# A nanobody against a Helicobacter pylori FAD-linked oxidase

The target was the FAD-linked oxidase, C-terminal domain protein of Helicobacter pylori, and the sequence used may represent one domain of it.

Target sequence: MIASEGCLGVISEITLKLLAKPPLKQSAMGVFNRIEDAMNAVYKTMSSGVTPVAMEFLDNLSIKAVEERFSKGLPKDAGAILITQVDGVVKEQIAWQLNEIEKHFKANGCVGFKVAQNEQEEQDLWFSRRNASQSISVYGKKS

The binder was a nanobody (VHH) of 113 residues, which at the outset had no reliably predicted position on the target.

Starting design: QVQLQESGGGLVQPGGSLRLSCAASGTDVSKNWMGWYRQAPGKERELVASIISKDTINYAESVEGRFTISRDNVKNTLYLQMNSLKPEDTAMYYCRDENRNSWGQGTQVTVSS

Folding the sequences together gives this model.
């Protein structure tokens, strides 16, 4: 009686965690000269069947504010930056999603696109968002 | 297999000039987001200049007007022309390919009076 109920609960919980949260994630940043282009890129990406787990927007004012305080290497003359994250079960799913995002960004005026290659770069990309008071979430949570 | 090799550093007097070179292989300097960074002793590494694949160029405020980033597509080489050098420009200078997250080993620039 007691043993069977404990075993069932553990199995159910483990299965749900594996299904609810893919183990891989990766982030990328796109640079745009015009805010309008960045917004069109968000729209086209979200309409395309790729479902990023995060898409964050920084305007030029936010970029300059972060760079003045922290010097993280953001392009100060950019009109906007998009920071996005995807998740997946295998690396090929991650790569496919990021490639599709890059295509949509580039078709909408993205002048530079880079993918974080390790945990430190992931942290560096999202540091700018966490420390920009004017960042706006265009997917998921709002600040 | 991206390899970046900086050269052209050295000792120079204030007001002098240097041109740094970054010879690249395994990447296309003319199409990639490229940058020069520097790190002074006891300080964090900072962006000096960047050039994005659509010729968008960005400079740190401290070097604007004095430094020029450029590239030679035939030689696959990134350059940093540094004029009117100041003691504050003393640092190890690094070339970076932002698309591949590849760094060179650095070249030392020392500006001393």
């Amino acid at each position: 009686m007691i043993a069977s109920e404990g075993c069932l609960g553990v199995i159910s919980e483990i299965t749900l965690k594996l299904l609810a949260k893919p183990p891989l994630k990766q982030s990328a940043m796109g640079v745009f000269n015009r805010i309008e282009d960045a917004m069109n890129a968000v729209y086209k990406t979200m309409s395309s069947g790729v479902t990023p787990v995060a898409m964050e927007f920084l305007d030029n004012l936010s970029i300059k504010a972060v760079e003045e305080r922290f010097s993280k290497g953001l392009p100060k003359d950019a009109g906007a930056i998009l920071i996005t994250q995807v998740d997946g079960v295998v690396k090929e799913q991650i790569a496919w999603q990021l490639n599709e995002i890059e295509k949509h960004f580039k078709a909408n005026g993205c002048v530079g696109f880079k993918v974080a290659q390790n945990e430190q770069e992931e942290q560096d990309l999202w540091f700018s968002r966490r420390n920009a008071s004017q960042s706006i979430s265009v997917y998921g949570k709002k600040s | 297999q991206v390899q970046l090799q900086e050269s052209g550093g050295g000792l120079v007097q204030p007001g002098g000039s240097l041109r740094l070179s970054c010879a690249a292989s395994g990447t296309d300097v003319s199409k990639n987001w490229m940058g020069w960074y520097r790190q002074a002793p006891g300080k964090e590494r900072e962006l000096v200049a960047s050039i994005i694949s659509k010729d968008t160029i960005n400079y740190a405020e401290s070097v604007e007007g004095r430094f020029t980033i450029s590239r030679d597509n035939v030689k696959n080489t990134l350059y940093l022309q540094m004029n009117s050098l100041k003691p504050e420009d003393t640092a190890m200078y690094y070339c970076r390919d932002e698309n591949r997250n590849s760094w060179g080993q650095g070249t030392q620039v020392t500006v001393s009076s």

All structures and effects on binding described here were computed rather than measured. Each design was compared with the parent sequence, meaning the best one found up to that point. Residues are numbered sequentially along each chain, not by an antibody convention.

## I to T at position 52 and N to V at position 99

Replacing I with T at position 52 in CDR2, together with N to V at position 99 in CDR3, was a predicted loss for binding. One site became more polar and the other less so, but neither this design nor the parent sequence could be placed securely enough for contacts to explain the result. Both replacements were dropped.

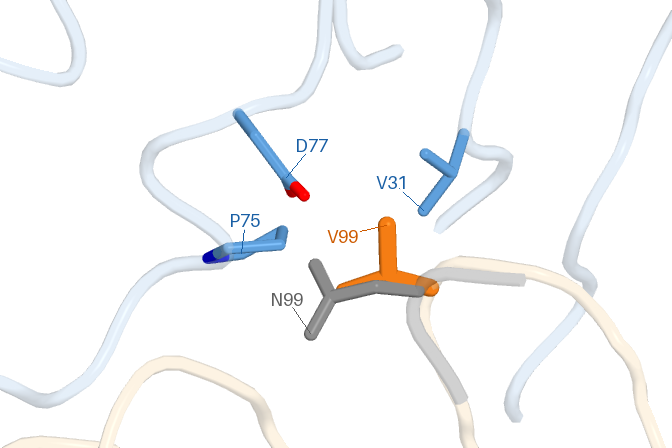
N to V at position 99 near target V31, P75 and D77, with the old binder laid onto the new pose, the old side chain gray, the new one orange and target residues blue. These views use one predicted model apiece and draw its polar contacts as dashes; the text counts only contacts that most of the models share.

## I to L at position 52

On its own, I to L at position 52 weakened the modelled interaction and was not kept. The binding position remained uncertain. Because leucine matches isoleucine in size and hydrophobicity, the result suggested that the point at which the side chain branched mattered.

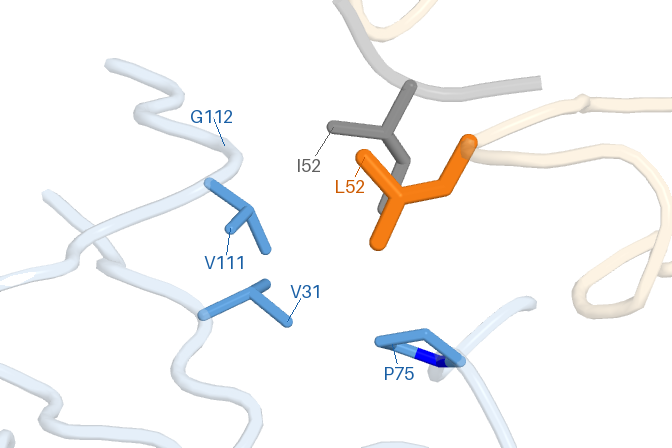
I to L at position 52, with target V31, P75, V111 and G112.

## D to T at position 28 and N to T at position 58

D to T at position 28 in CDR1, with N to T at position 58 in CDR2, left the nanobody a roughly equal binder in prediction. The pair removed a negative charge and shortened a polar side chain without producing a well-defined complex. The parent sequence stayed as it was.

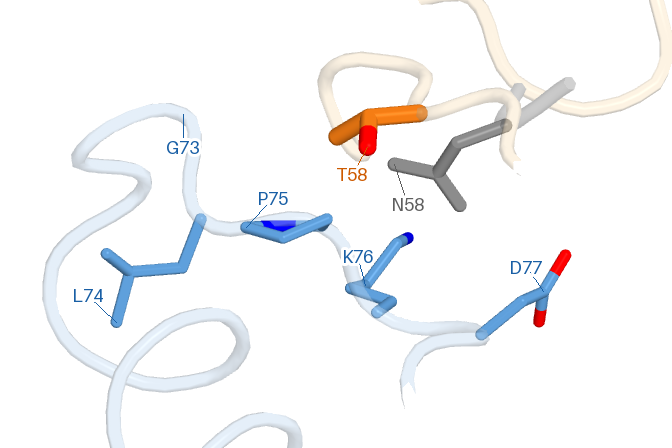
N to T at position 58, beside target residues G73 to D77.

## I to Y at position 52

The expected effect of I to Y at position 52 on affinity was detrimental. A large aromatic ring may have suited the site poorly, although there were no dependable contacts against which to check that idea. Isoleucine was retained.

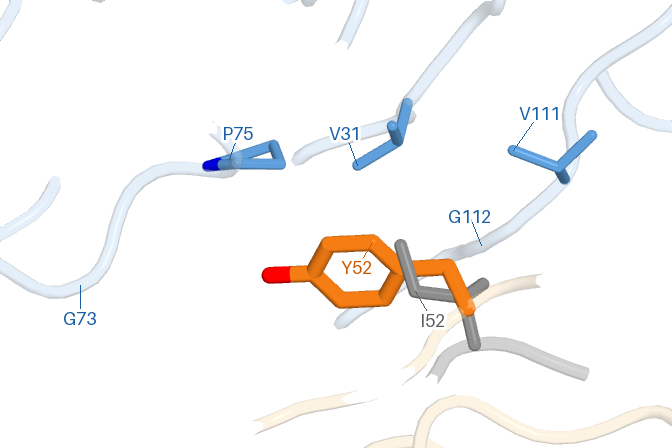
I to Y at position 52, with target V31, G73, P75, V111 and G112.

## N to S at position 101

With N to S at position 101 in CDR3, the nanobody was predicted to bind more tightly than the parent sequence. It now took up a defined position, in which S101 lay against target Q117 and formed a hydrogen bond to E121 on a target helix. The short hydroxyl side chain probably fitted this polar patch better than the longer amide. This design became the parent sequence.

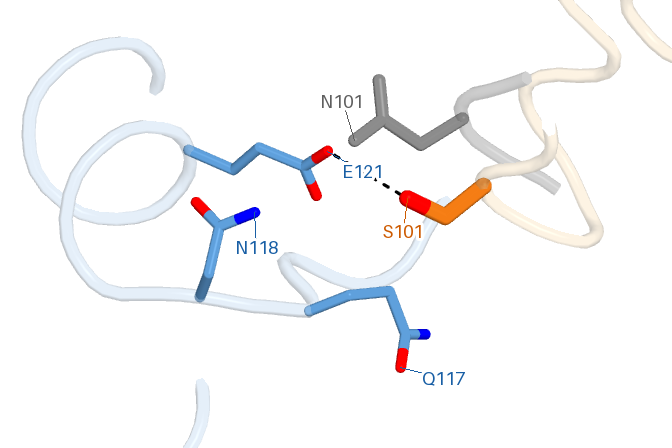
N to S at position 101, with target Q117, N118 and E121.

## N to H at position 58 and S to L at position 101

N to H at position 58, combined with S to L at position 101, was a large loss for predicted binding. Binder N58 had rested on target P75 and hydrogen-bonded to the backbone of target L74 and K76, while binder S101 had engaged target Q117 and E121. Afterwards the complex was no longer well defined. Leucine could not supply the serine's hydrogen bond, but the histidine may also have contributed. Neither was kept.

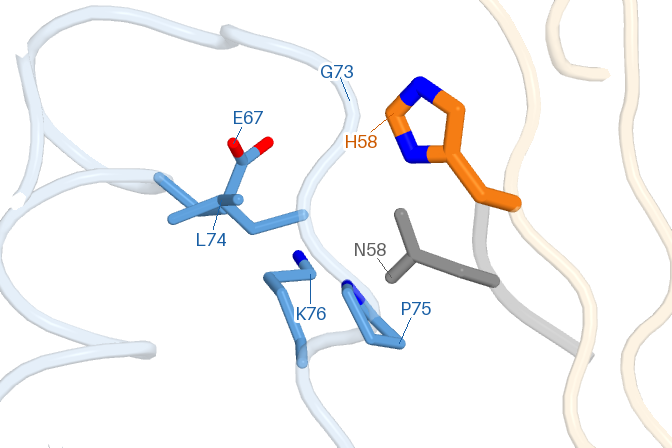
N to H at position 58, with target E67 and G73 to K76.

## T to I at position 56 and N to Y at position 99

T to I at position 56 in CDR2 and N to Y at position 99 together greatly strengthened the modelled interaction. Binder T56 had only grazed target N33, P75 and V111, whereas I56 packed against target A78. Binder N99 had hydrogen-bonded to the backbone of target F113. Y99 instead lay against target F113 and E102, with a hydrogen bond to the latter.

Elsewhere, binder S101 switched its hydrogen bond from target E121 to Q117, and the backbone of binder Y59 lost one to target K76. Added nonpolar packing plausibly drove the gain, though the share of each replacement was unknown. Both were carried forward.

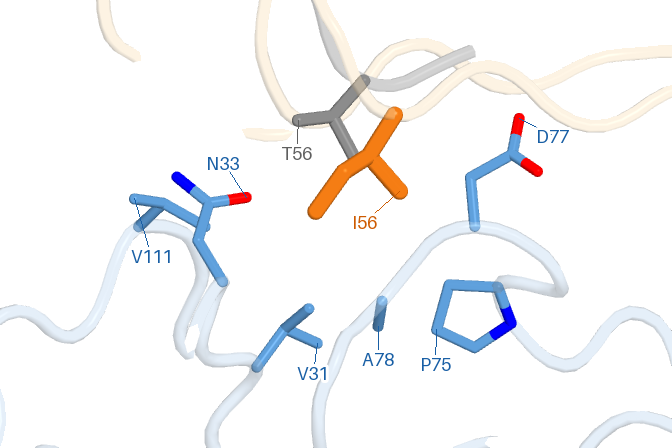
T to I at position 56, with target N33, P75, A78 and V111.

## I to P at position 52 and Y to A at position 99

I to P at position 52, with Y to A at position 99, left the nanobody a much weaker binder in prediction. Binder I52 had fitted against target V31, P75 and V111, which proline scarcely reached. Alanine lost the tyrosine's packing and hydrogen bond and only brushed target F113 to V115. The salt bridge from binder E64 to target K76 also disappeared, as did the hydrogen bond from binder S101 to target Q117. Shrinking both side chains apparently loosened the wider interface, and the design was set aside.

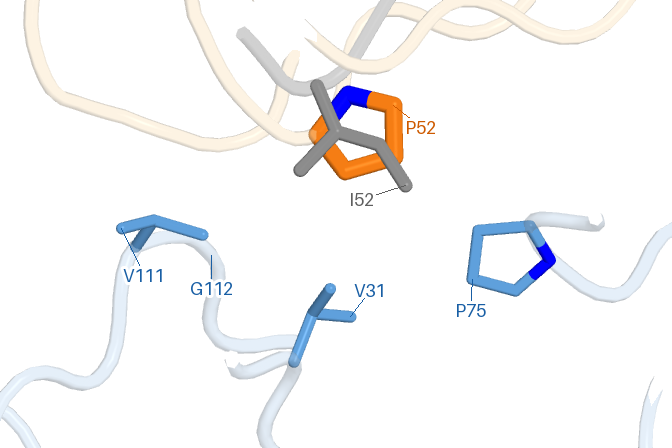
I to P at position 52, with target V31, P75, V111 and G112.

## I to V at position 52 and N to T at position 58

The computed effect on affinity of I to V at position 52 with N to T at position 58 was beneficial. Valine kept the contacts with target V31 and V111 but gave up P75. Binder N58, which by then touched target P75 and hydrogen-bonded to the backbone of target G73 and L74, gave way to a threonine that simply rested on G73.

These sparser contacts did not explain the gain. Valine did preserve isoleucine's nonpolar, beta-branched character, which may be why it was accommodated. Both replacements entered the parent sequence.

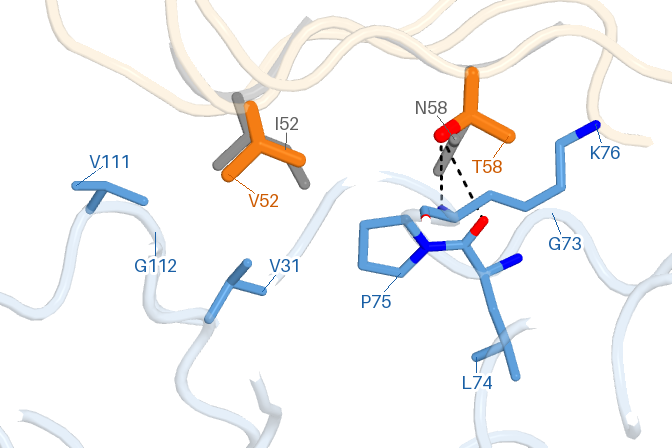
I to V at position 52 and N to T at position 58, with target V31, G73, L74, P75 and V111.

## Y to W at position 59 and Y to E at position 99

With Y to W at position 59 in CDR2 and Y to E at position 99, binding was expected to be looser. Either ring at position 59 made only glancing contact with target K76. Binder E99 formed a salt bridge to target K106, packed against target G112 and F113, and hydrogen-bonded to the F113 backbone. It also brought a negative charge close to target E102, and binder E64 lost its salt bridge to target K76. These costs may have outweighed the new contacts, and the parent sequence stood.

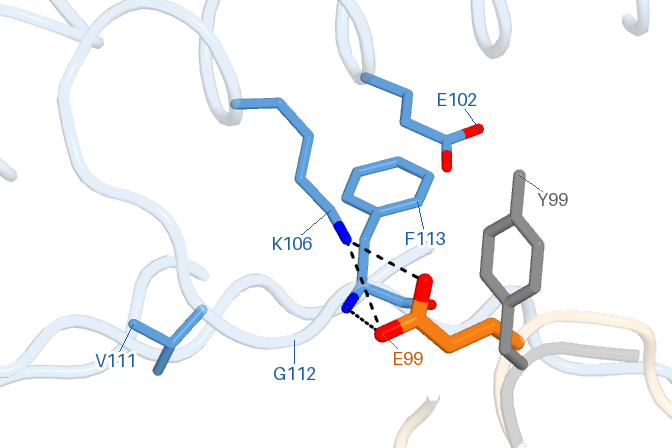
Y to E at position 99, with target E102, K106, G112 and F113.

## Y to T at position 59 and S to T at position 101

Y to T at position 59, paired with S to T at position 101, was a loss for modelled binding. Position 59 again hardly met target K76. Binder T101 stayed against target Q117 but no longer hydrogen-bonded to it, perhaps because the added methyl group turned the hydroxyl away. An effect of removing the tyrosine could not be excluded, and neither replacement was kept.

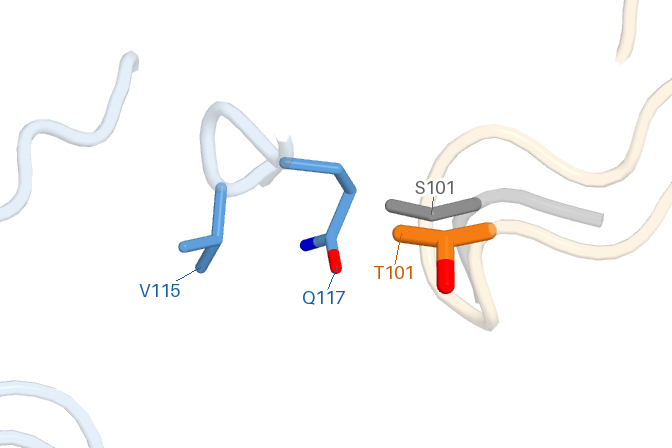
S to T at position 101, with target V115 and Q117.

## V to G at position 52 and Y to F at position 99

V to G at position 52 and Y to F at position 99 sharply weakened the predicted interaction, and the nanobody could no longer be placed reliably. Glycine removed the side chain that had met target V31 and V111. Phenylalanine kept a ring but lacked the hydroxyl for bonding to target E102. Either loss could have mattered, and both replacements were discarded.

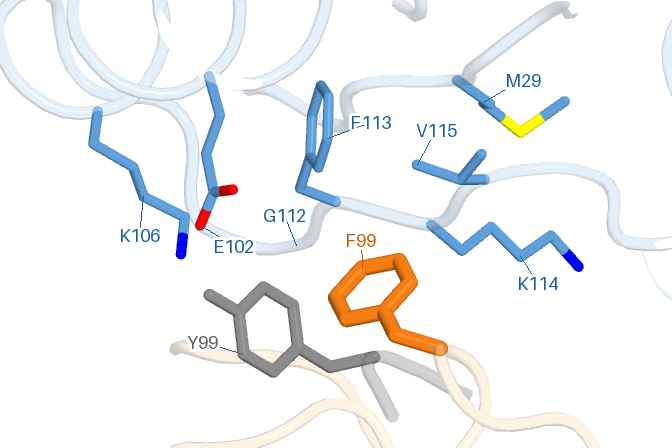
Y to F at position 99, with the variant laid onto the earlier design's pose near target M29, E102, K106 and F113.

## S to R at position 53 and I to L at position 56

S to R at position 53 and I to L at position 56, both in CDR2, left a far weaker predicted binder. Arginine lay against target V111, as serine had. Binder I56 had by then been touching target P75 and A78, whereas leucine met D77 and A78, and binder V52 lost contact with target V31. The longer arginine or the differently branched leucine may have displaced the loop from its nonpolar seat. The parent sequence was unchanged.

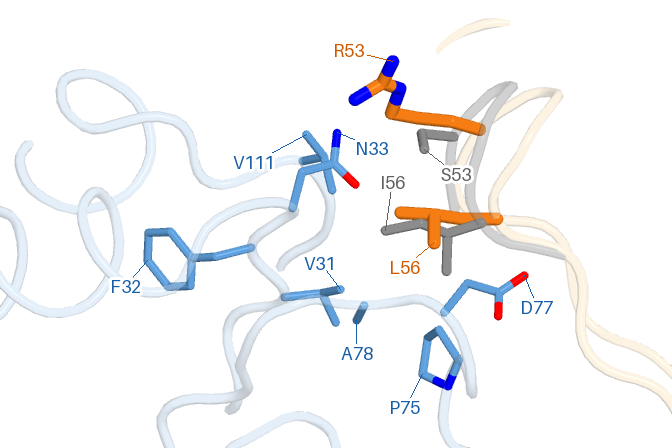
I to L at position 56 and S to R at position 53, with target V31, P75, D77, A78 and V111.

## I to F at position 56 and R to W at position 96

The expected effect on affinity of I to F at position 56 with R to W at position 96 in CDR3 was strongly detrimental. Binder R96 had formed a salt bridge with target E121, which tryptophan could not reproduce, and phenylalanine added bulk where isoleucine had met target P75 and A78. No well-defined complex emerged to show which mattered more, and neither was retained.

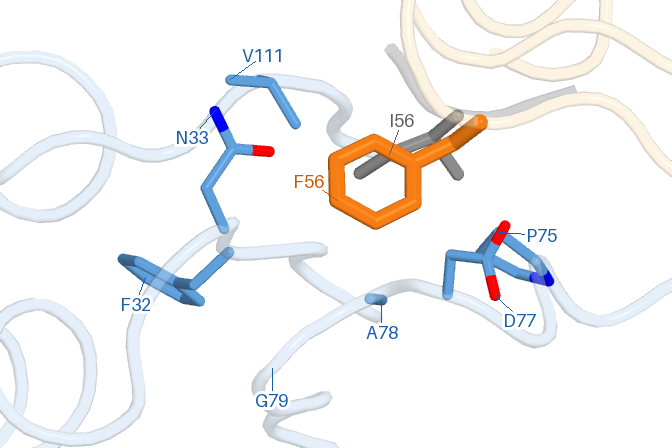
I to F at position 56, with target N33, P75, D77 and A78.

## I to Y at position 56

With I to Y at position 56 alone, the nanobody was predicted to bind far more loosely than the parent sequence. Tyrosine kept the contacts with target P75 and A78, added V31, N33, D77 and V111, and hydrogen-bonded to N33. Binder T58 also gained contact with target L74. The richer contacts did not account for the loss, although the ring may have crowded a site better suited to isoleucine. The replacement was dropped.

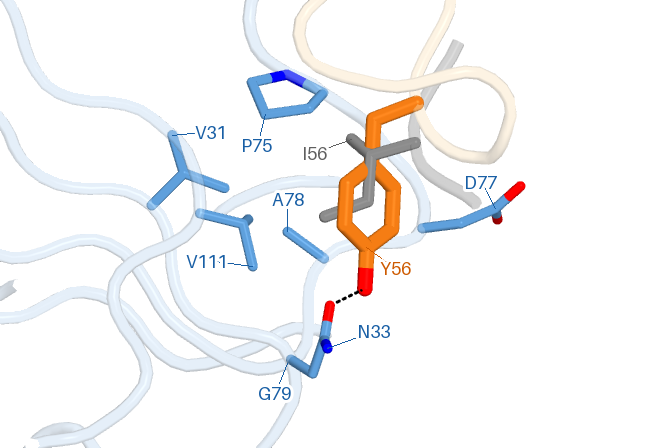
I to Y at position 56, with target V31, N33, P75, D77, A78 and V111.

## What the target favored

The best design carried I to V at position 52, T to I at 56, N to T at 58, N to Y at 99 and N to S at 101. It formed a confidently modelled interface and was predicted to bind far better than the starting design.

Final design: QVQLQESGGGLVQPGGSLRLSCAASGTDVSKNWMGWYRQAPGKERELVASIVSKDIITYAESVEGRFTISRDNVKNTLYLQMNSLKPEDTAMYYCRDEYRSSWGQGTQVTVSS

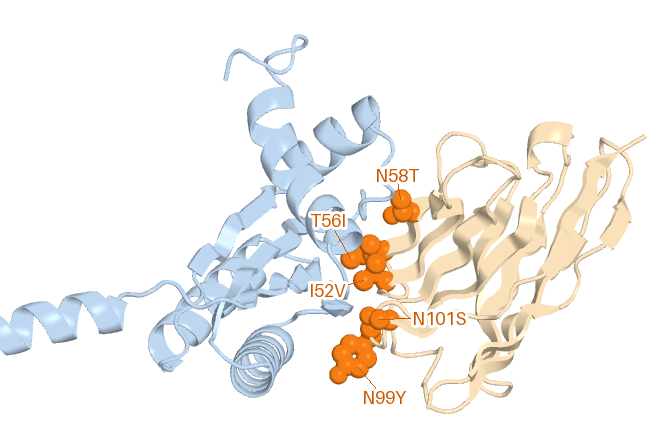
The whole final complex, with the target pale blue, the binder pale orange and the side chains that differ from the start as orange spheres.

The predictions favored a nonpolar centre laid over the target's strands and a neighbouring loop. Binder W33, which was never varied, covered target M29, V31 and G112 to K114. In CDR2, V52 met target V31 and V111, S53 met target V111, and I56 met target P75 and A78. Binder T58 and framework L47 rested on target G73. Compact, beta-branched hydrophobic side chains fared best at positions 52 and 56.

Around this centre, the favored design matched polar groups to their partners. Tyrosine at position 99 offered a ring to target F113 and a hydrogen bond to target E102, and serine at 101 bonded to target Q117. Binder E98 lay against target K114, while binder R96 and E64 formed salt bridges with target E121 and K76, respectively.

The predictions argued most directly against leucine or tyrosine at position 52 and tyrosine at 56, each tested alone. Paired replacements also cautioned against glycine or proline at 52, giving up tyrosine at 99, enlarging serine at 53 or 101, and removing the charge at 96. On this surface, side-chain shape appeared to be a better guide to predicted binding than the number of contacts.